Mutating an antibody Fv against a Mesorhizobium DUF982 protein

The target is a DUF982 domain-containing protein from an unclassified Mesorhizobium: MATHWFFPPVYVKSDRPGVTYGCNNVEGAAEELMKWTKMGPKWRKAVQLCADAFQDRVTPEEVRQAFEAAAREEGVFRD

The starting Fv, with its heavy (H:) and light (L:) chains each numbered sequentially, is: VH: QVQLVQSGAEVKKPGASVKVSCKAFGYTSGLVFIHWVRQAPGQGLEWVGWIDMLFGSTNYAQKFQGRVTMTRDTSISTAYMELSRLRSDDTAVYYCARSTVDDLPLDIWGQGTMVTVSS VL: DIQMTQSPSSVSASVGDRVTIACRASESIDDDLNWYQQRPGKAPQLLIYAADNLHSGVPSRFSGSGSGTDFTLTINSLQPEDFATYYCQQSDRLPWTFGGGTKLEIK

The two are predicted to dock like this:
């Protein structure tokens, strides 16, 4: 179960066509990041922050911001 | 120093499965990915897929989708690759190699595991 | 998938020679291009990462250059231990892909 919540959710295109996923936790963000194929700077930062958040070294809000940036980099971000 | 040590050579018949292990020794910090790369005799390198050692998420090259399964056991720092429905053109040396999230490529490689598929 | 085309497939050279190996990506990979050296019977070893950064312990006679789609590896003043096969590889996006290799042989 997710234990690192953030708000508001970050909305992204899911791997199901036409389906939007509203991601509101670090565990869900990590799962989505690992499905993506472009390993750019924003993706790398978001992945590292997810790992750090699981060790309580960063806040879920820091993950949320980095995850949104990575979603824009991958082209899956939904307003 | 970090090392990757792989299980020994395997000889298999067509249709069988093979499971190769890759054990990491030494200190590792941060998020690590274990990749599997194969090389048929006299041929080049071919990426099979990867597994992240923290979440267990995988990504496989399309050619192997449906026949390969990558797993890990974090308690013994070991990654596994299982390839099923073997055929003669799966004969190759299978390497494990690691990358980290910090953009370094495959900086540490295992010694390779020869898998021979013959009737 | 990003195709990596490497040329030449083989080259014969003498100790002391300068050799240049080319690698072309089918679409832009920025500078996410890595070079590996593989000696016969051994695992590949990282040589250069991010197009032009020497990995720890790699001699300065090796250099890389390029960005986008066209990359080169240059070896100045070949040494006996440099006779090996060289591979380029892109790490810009999955699936990661390798060039076909360049075998460097002693003349």
């Amino acid at each position: 179960m997710a234990t690192h919540w953030f708000f508001p959710p970050v909305y992204v295109k899911s791997d199901r066509p036409g389906v939007t996923y509203g991601c509101n936790n670090v565990e869900g963000a990590a799962e989505e990041l690992m499905k993506w194929t472009k390993m750019g700077p924003k993706w790398r930062k978001a992945v590292q922050l997810c790992a750090d958040a699981f060790q309580d070294r960063v806040t879920p809000e820091e993950v949320r911001q980095a995850f949104e940036a990575a979603a824009r980099e991958e082209g899956v971000f939904r307003d | 120093q970090v090392q990757l040590v792989q299980s020994g050579a395997e000889v298999k018949k067509p249709g069988a499965s093979v499971k190769v292990s890759c054990k990491a020794f030494g200190y590792t910090s941060g998020l690590v990915f274990i990749h599997w790369v194969r090389q048929a005799p006299g041929q080049g390198l071919e990426w099979v897929g990867w597994i992240d050692m923290l979440f267990g998420s995988t990504n496989y090259a399309q050619k192997f989708q449906g026949r390969v399964t990558m797993t890990r056991d974090t308690s013994i720092s070991t990654a596994y690759m299982e390839l099923s429905r073997l055929r003669s053109d799966d004969t190759a040396v299978y390497y494990c190699a690691r990358s980290t999230v910090d953009d370094l490529p495959l900086d540490i490689w295992g010694q390779g595991t020869m898998v021979t598929v013959s009737s | 998938d990003i195709q990596m085309t490497q040329s030449p497939s083989s080259v014969s050279a003498s100790v002391g020679d300068r050799v240049t190996i080319a690698c072309r990506a089918s679409e832009s990979i920025d500078d996410d291009l890595n070079w590996y050296q593989q000696r016969p019977g051994k695992a590949p070893q990282l040589l250069i990462y991010a197009a032009d950064n020497l990995h720890s312990g790699v001699p300065s006679r090796f250099s890389g250059s390029g960005s986008g789609t066209d990359f080169t590896l240059t070896i100045n003043s070949l040494q006996p231990e440099d006779f090996a096969t060289y591979y380029c590889q892109q790490s810009d996006r999955l699936p990661w892909t390798f060039g076909g290799g360049t075998k460097l042989e002693i003349k």

All structures and outcomes here are computed predictions, and none has been tested in the laboratory.

What happens when L:p.Trp96Phe shrinks the CDR-L3 ring that rests on target Met39? The calculation has no preference, so the starting design remains the baseline, the best so far. Phenylalanine still covers Met39, which suggests that a smaller ring suffices. Elsewhere, H:Asp102 gains a backbone hydrogen bond to target Arg44, while H:Trp50 loses contact with target Trp43.

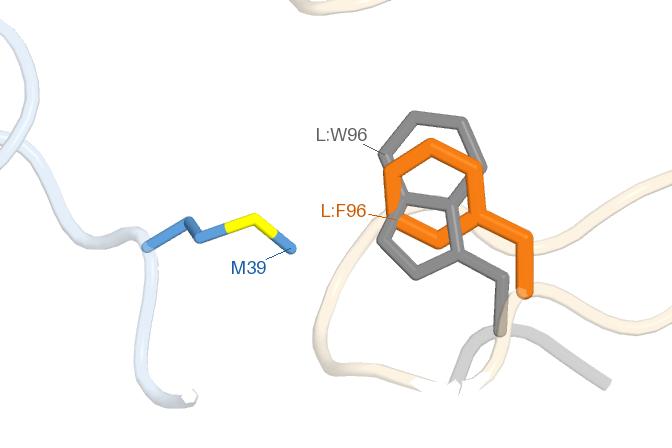
L:p.Trp96Phe beside target Met39, with the old side chain in gray, the new one in orange and the target in blue. Dashes in these pictures mark polar contacts in a single prediction; the text follows the consensus of the predictions, so the two can differ.

L:Asp92 shares a backbone-to-backbone hydrogen bond with target Met39. How does removing its charge with L:p.Asp92Asn turn out? The candidate is neither favored nor disfavored and is set aside. Asparagine only grazes target Thr37, Lys38 and Met39, so neither the charge nor that bond appears essential.

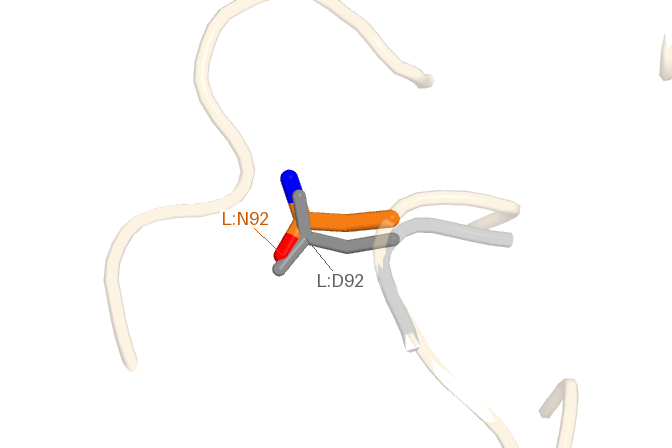
L:p.Asp92Asn, with no target residue near enough to draw.

Does H:p.Thr58Ser matter, at a CDR-H2 position with no lasting target contact? The calculation is indifferent, and threonine stays. Serine does not engage the target either, so the missing methyl group probably did little for the interface.

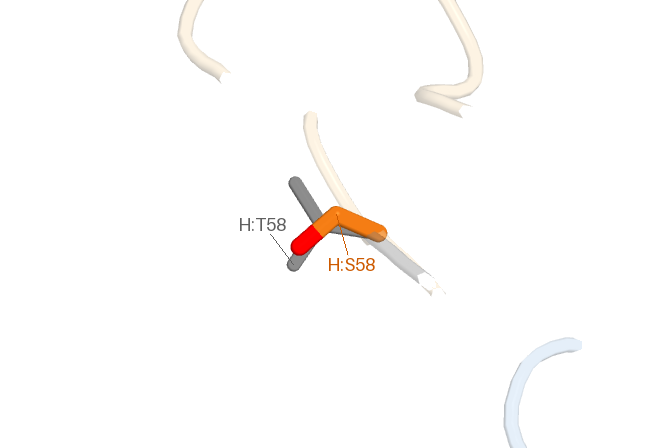
H:p.Thr58Ser, with no target residue within drawing range.

L:Leu94 lies against target Thr37 and Met39, and its backbone hydrogen-bonds to that of Thr37. What does L:p.Leu94Ile do? It comes out level with the baseline and is not kept. Isoleucine makes the same contacts, apparently because this spot accepts either branching pattern.

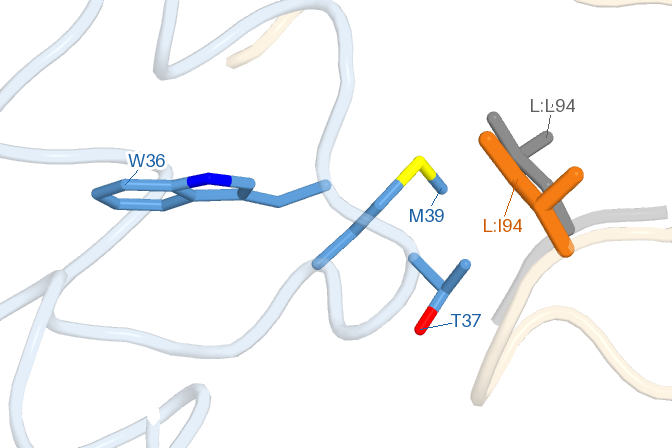
L:p.Leu94Ile with target Trp36, Thr37 and Met39.

What follows from combining H:p.Val101Gln, L:p.Arg93Leu, L:p.Leu94Ser and L:p.Trp96Gln? In CDR-H3, H:Val101 sits on the target's helical Arg44, Val47 and Gln48. On the target loop, L:Arg93 brushes Thr37 and Lys38, L:Leu94 holds Thr37 and Met39, and L:Trp96 covers Met39. The calculation strongly disfavors the set, and no reliable pose emerges. Making several nonpolar contact residues polar at once is a plausible cause.

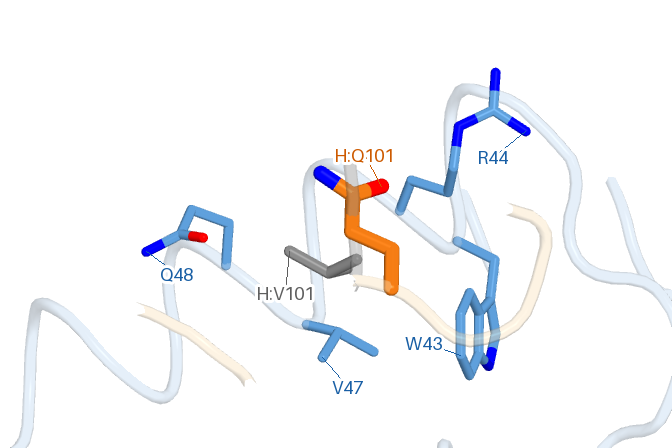
H:p.Val101Gln overlaid on the baseline pose, with target Trp43, Arg44, Val47 and Gln48.

How do L:p.Asp92Lys and L:p.Trp96Leu fare, replacing the aspartate backbone-bonded to target Met39 and the ring resting on it? The calculation sees no real difference, and the baseline stands. Lysine only skims target Thr37 to Met39, and leucine hardly reaches Met39. L:Asp32 gains a salt bridge with target Arg44, which may offset those losses.

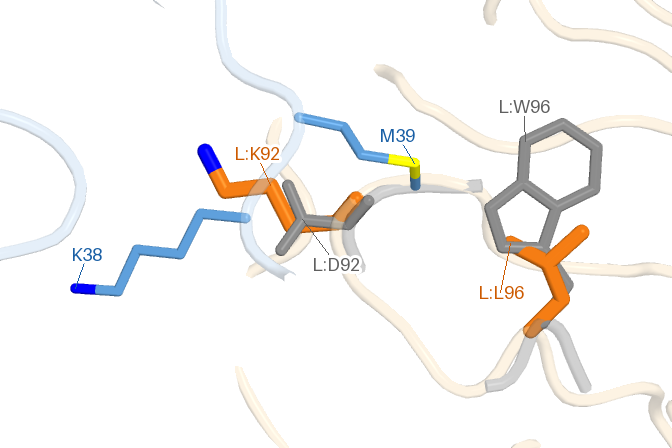
L:p.Asp92Lys and L:p.Trp96Leu with target Lys38 and Met39.

What if L:p.Asp92Phe and L:p.Leu94Tyr put aromatic rings at the positions whose backbones pair with target Met39 and Thr37? This candidate is disfavored by the calculation and cannot be placed on the target with confidence. The rings may crowd the closely paired loops, although their separate effects are unknown.

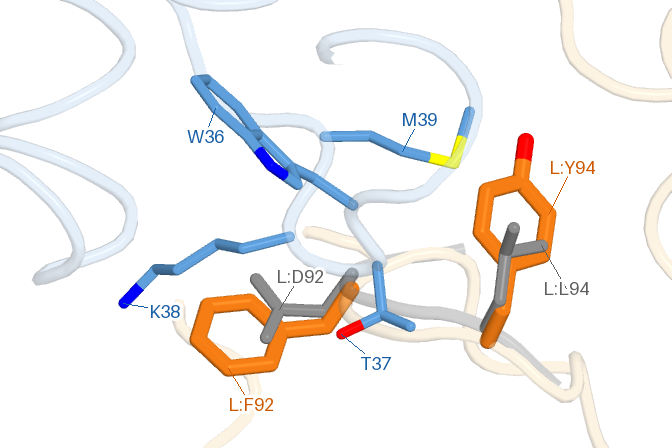
L:p.Leu94Tyr and L:p.Asp92Phe overlaid on the baseline pose, with target Trp36, Thr37, Lys38 and Met39.

What is the effect of H:p.Leu31Ser, H:p.Phe55Ile, H:p.Val101Trp and H:p.Asp102Gln together? On the target helices, H:Leu31 meets Val47, H:Phe55 spans Ala30, Met34 and Phe54, H:Val101 sits on Arg44, Val47 and Gln48, and H:Asp102 grazes Arg44 and Gln48. The combination is heavily disfavored and leaves the pose uncertain. Trimming some hydrophobic side chains while enlarging another probably spoils the fit against the helices.

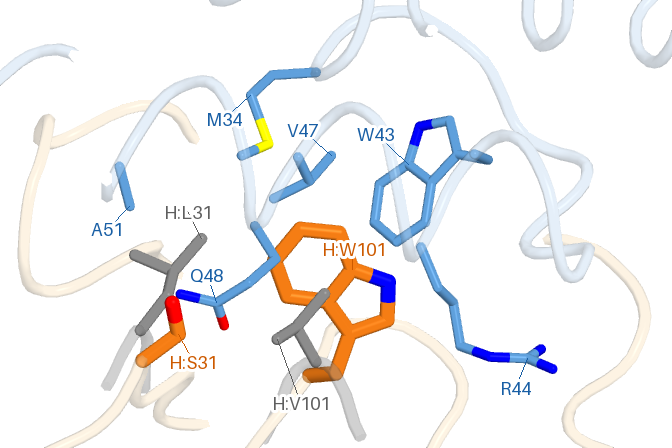
H:p.Val101Trp and H:p.Leu31Ser overlaid on the baseline pose, with target Met34, Trp43, Arg44, Val47, Gln48 and Ala51.

What does L:p.Leu94Lys do in place of the leucine lying on target Thr37 and Met39? The calculation favors it, and it becomes the baseline. Lysine keeps the backbone bond to Thr37 and the packing against Met39, and adds hydrogen bonds to the target backbone at Met34 and Trp36. Its carbon chain seems to stand in for leucine, while its amine reaches carbonyl oxygens at the end of a helix, which neither leucine's nor isoleucine's side chain can bond to.

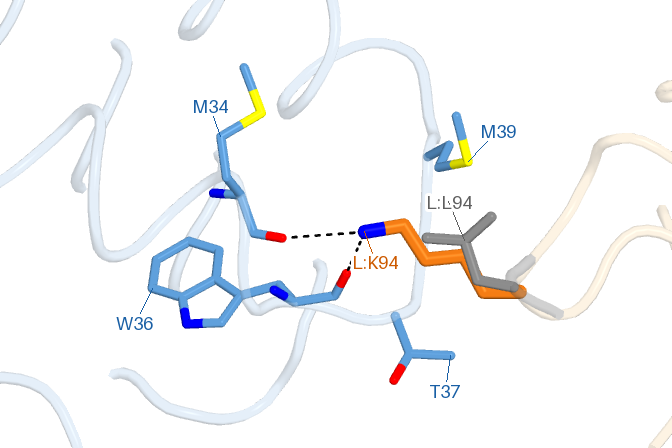
L:p.Leu94Lys with target Met34, Trp36, Thr37 and Met39.

How does this baseline respond to H:p.Phe33His, H:p.Ser57Glu, H:p.Leu104Phe and L:p.Asp92Arg? H:Phe33 and H:Ser57 touch target Met34, H:Leu104 rests on target Met39 and Arg44, and L:Asp92 bonds to the Met39 backbone. The candidate is strongly disfavored, with no dependable pose to inspect. More polar groups around Met34 could be responsible, as could extra bulk near Met39.

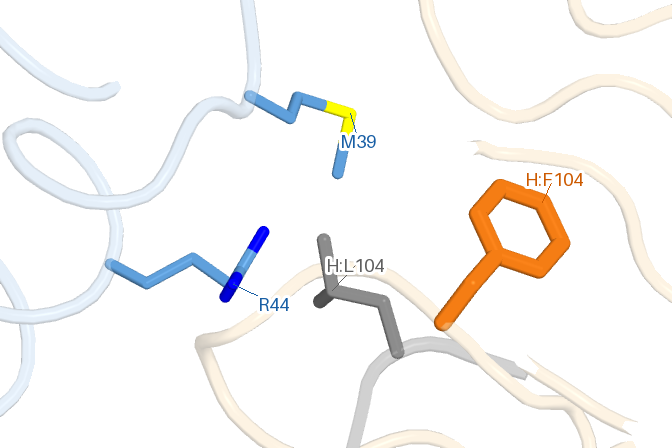
H:p.Leu104Phe overlaid on the baseline pose, with target Met39 and Arg44.

What about H:p.Phe33Tyr alone, which adds a hydroxyl to the CDR-H1 ring touching target Met34? The calculation disfavors it by a wide margin and finds no convincing placement. One inference is that the ring's tip lies in a tight, nonpolar space with neither room nor a partner for a hydroxyl.

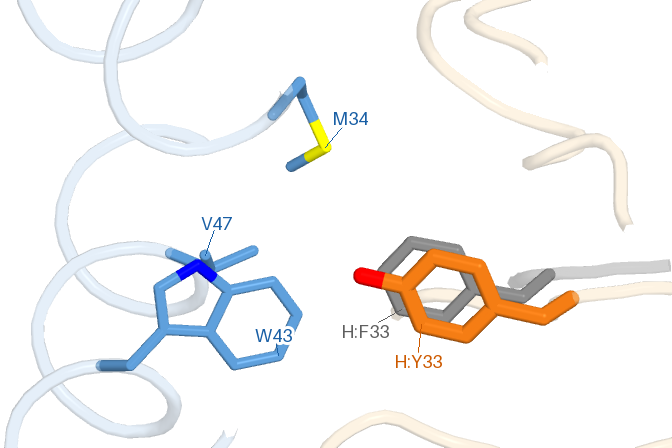
H:p.Phe33Tyr with target Met34, Trp43 and Val47.

H:Thr100 makes no stable target contact, while L:Asp92 bonds to the backbone of target Met39. Where do H:p.Thr100Gly and L:p.Asp92Leu lead? The pair is favored by the calculation, and both mutations are carried forward. Leucine keeps the backbone bond and leans on target Lys38, while glycine stays clear of the target. L:Asp32 forms a salt bridge with target Arg44, H:Phe55 reaches target Cys50, and L:Arg93 shifts from target Thr37 to Lys38. Leucine may suit the hydrocarbon stem of Lys38, and glycine may let CDR-H3 settle, but neither is tested alone.

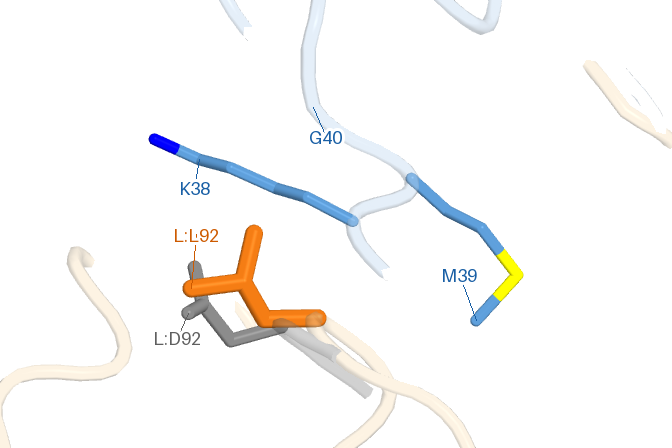
L:p.Asp92Leu with target Lys38, Met39 and Gly40.

What comes of H:p.Asp52Met, H:p.Asn59Trp, H:p.Val101Trp and L:p.Arg93Asp? H:Asp52 touches target Met34, H:Asn59 hydrogen-bonds to that residue's backbone, H:Val101 sits on target Arg44, Val47 and Gln48, and L:Arg93 lies against the like-charged target Lys38. The calculation strongly disfavors the result. L:Asp93 gains a salt bridge to Lys38 and a hydrogen bond to target Thr37, and H:Trp101 bonds to Gln48 but leaves Arg44. H:Met52 and H:Trp59 only brush Met34, and H:Phe55 loses target Cys50. The losses around Met34 may outweigh the new polar contacts.

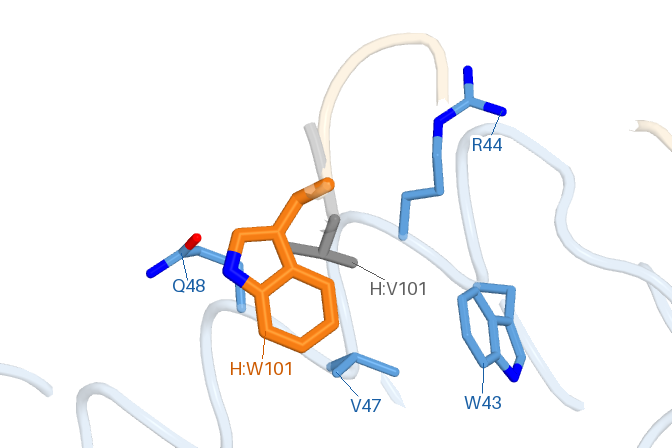
H:p.Val101Trp with target Trp43, Arg44, Val47 and Gln48.

How does a candidate with H:p.Phe55Met, H:p.Val101Gln, H:p.Asp102Gln and L:p.Lys94Glu compare? H:Phe55 now covers target Ala30, Met34, Cys50, Ala51 and Phe54. H:Val101 and, faintly, H:Asp102 meet the helix bearing target Arg44, and L:Lys94 bonds to the target backbone at Met34, Trp36 and Thr37. The candidate is sharply disfavored, and its pose is unresolved. A glutamate carboxylate cannot donate lysine's hydrogen bonds, and losing the aromatic ring probably adds to the cost.

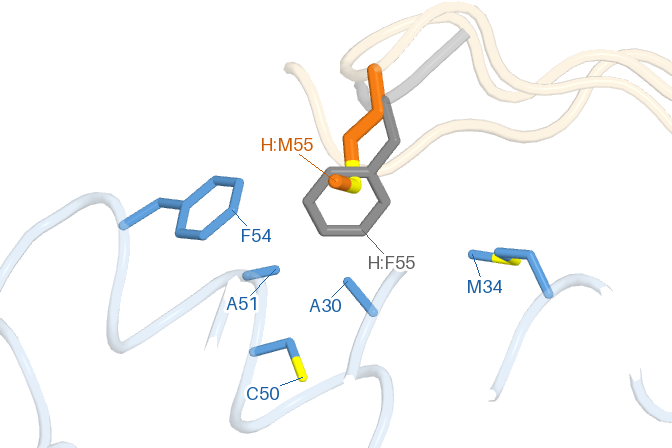
H:p.Phe55Met overlaid on the baseline pose, with target Ala30, Met34, Cys50, Ala51 and Phe54.

What happens with H:p.Leu54Phe, H:p.Pro105Ala, L:p.Ile29Val and L:p.Arg93Tyr? H:Leu54 touches target Ala51, L:Arg93 abuts target Lys38, and the others have no regular contact. Favored by the calculation, this set becomes the baseline. H:Phe54 extends across target Ala51, Phe54 and Gln55, and L:Tyr93 rests on Lys38 without a positive charge of its own. H:Ala105 and L:Val29 stay off the target. Broader packing and less repulsion are likely reasons, though the credit cannot be divided.

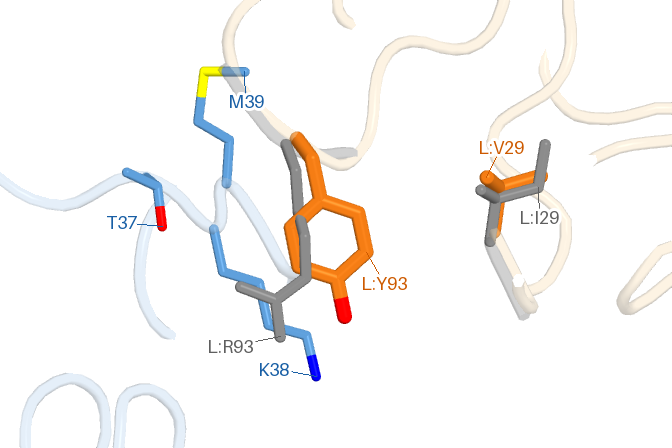
L:p.Arg93Tyr and L:p.Ile29Val with target Thr37, Lys38 and Met39.

H:Asp102 now makes a backbone hydrogen bond to target Arg44, and H:Asp103 has no consistent target partner. Do H:p.Asp102Glu and H:p.Asp103Thr alter the prediction? The calculation leans neither way, so both aspartates stay. Glutamate keeps the bond, as might be expected of a main-chain interaction, and threonine finds no partner either.

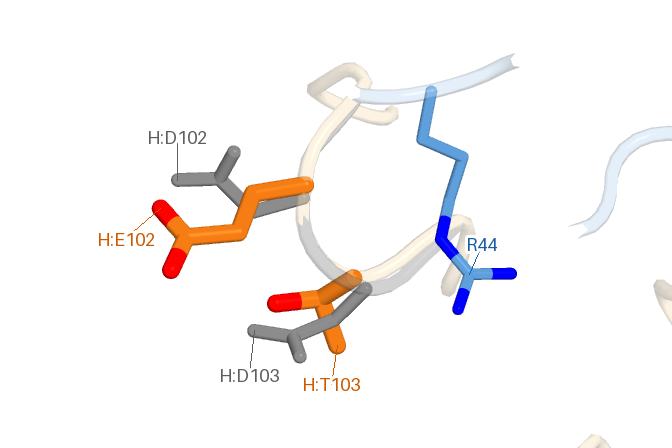
H:p.Asp102Glu and H:p.Asp103Thr with target Arg44.

What results from H:p.Gly30Ser, H:p.Leu31Asn, H:p.Asp52Ser and L:p.Trp96Met? H:Gly30 has no lasting contact, while H:Leu31, H:Asp52 and L:Trp96 touch target Val47, Met34 and Met39, respectively. The calculation favors this candidate, and all its mutations join the baseline. H:Asn31 hydrogen-bonds to target Gln48 and touches target Ala51, and L:Met96 still covers Met39. H:Ser30 grazes target Gln55, H:Ser52 has no stable contact, and H:Val101 lets go of Gln48. The new hydrogen bond may explain the gain, but its effect is not isolated.

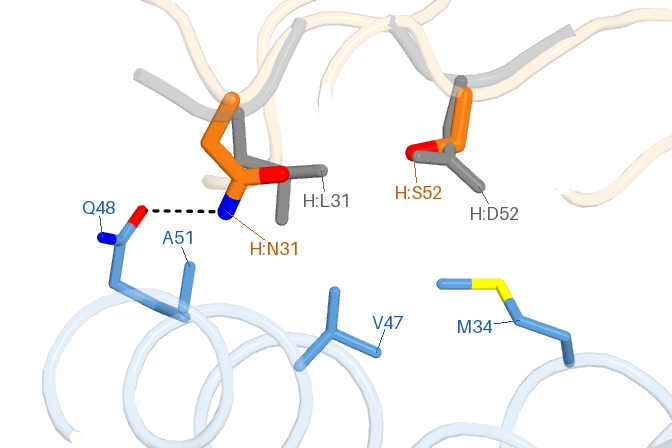
H:p.Leu31Asn and H:p.Asp52Ser with target Met34, Val47, Gln48 and Ala51.

H:Phe33 lies against target Met34 and Trp43, and H:Phe54 against target Ala51, Phe54 and Gln55. How do H:p.Phe33Trp and H:p.Phe54Met fare? They are disfavored by the calculation and dropped. Tryptophan keeps the same partners, but methionine retains only Ala51. H:Asn59 loses its bond to the Met34 backbone, although H:Val101 regains target Gln48. Reduced coverage of the helix and crowding by the larger ring are both possible causes.

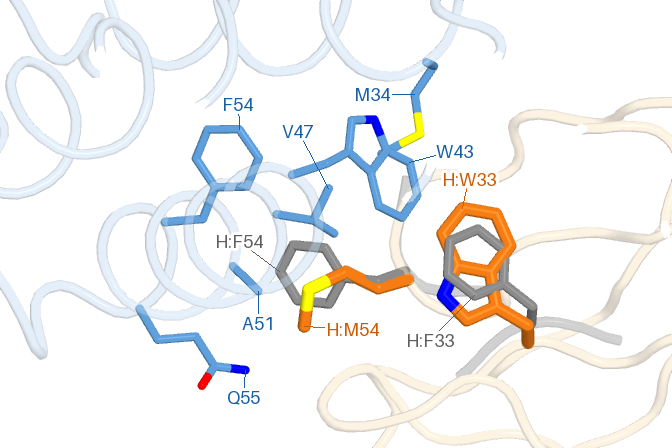
H:p.Phe33Trp and H:p.Phe54Met with target Met34, Trp43, Val47, Ala51, Phe54 and Gln55.

The best design overall carries H:p.Gly30Ser, H:p.Leu31Asn, H:p.Asp52Ser, H:p.Leu54Phe, H:p.Thr100Gly, H:p.Pro105Ala, L:p.Ile29Val, L:p.Asp92Leu, L:p.Arg93Tyr, L:p.Leu94Lys and L:p.Trp96Met. It is strongly favored over the start, and its interface is predicted with confidence. Its sequence is: VH: QVQLVQSGAEVKKPGASVKVSCKAFGYTSSNVFIHWVRQAPGQGLEWVGWISMFFGSTNYAQKFQGRVTMTRDTSISTAYMELSRLRSDDTAVYYCARSGVDDLALDIWGQGTMVTVSS VL: DIQMTQSPSSVSASVGDRVTIACRASESVDDDLNWYQQRPGKAPQLLIYAADNLHSGVPSRFSGSGSGTDFTLTINSLQPEDFATYYCQQSLYKPMTFGGGTKLEIK

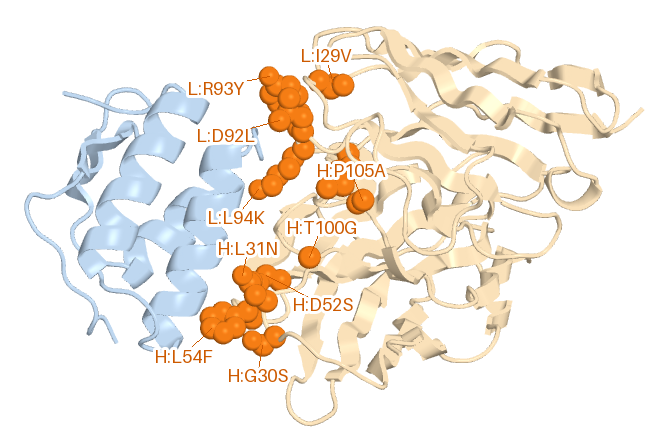
The final complex, with the target in pale blue, the binder in pale orange and side chains that differ from the start as orange spheres.

On the target helices, the predictions favor well-fitted nonpolar side chains: H:Phe33 on Met34 and Trp43, H:Phe54 and H:Phe55 over the patch around target Ala51 and Phe54, and a compact H:Val101 on Arg44 and Val47. Polar contacts accompany this packing, from H:Asn31 to target Gln48, H:Asn59 to the target Met34 backbone, and L:Asp32 to target Arg44.

Along the target loop, the clearest preference is for L:Lys94, which both packs and donates hydrogen bonds to the backbone. The favored combinations also place uncharged L:Leu92 and L:Tyr93 against target Lys38. Target Met39 is surrounded by H:Trp50, H:Leu104 and a hydrophobic residue at L:96, whose exact shape seems to matter little.

The predictions argue against tyrosine at H:33. Less certainly, since the evidence comes from combined mutations, they also argue against glutamine or tryptophan at H:101, giving up the rings at H:54 and H:55, and trading contacts around target Met34 for a salt bridge elsewhere.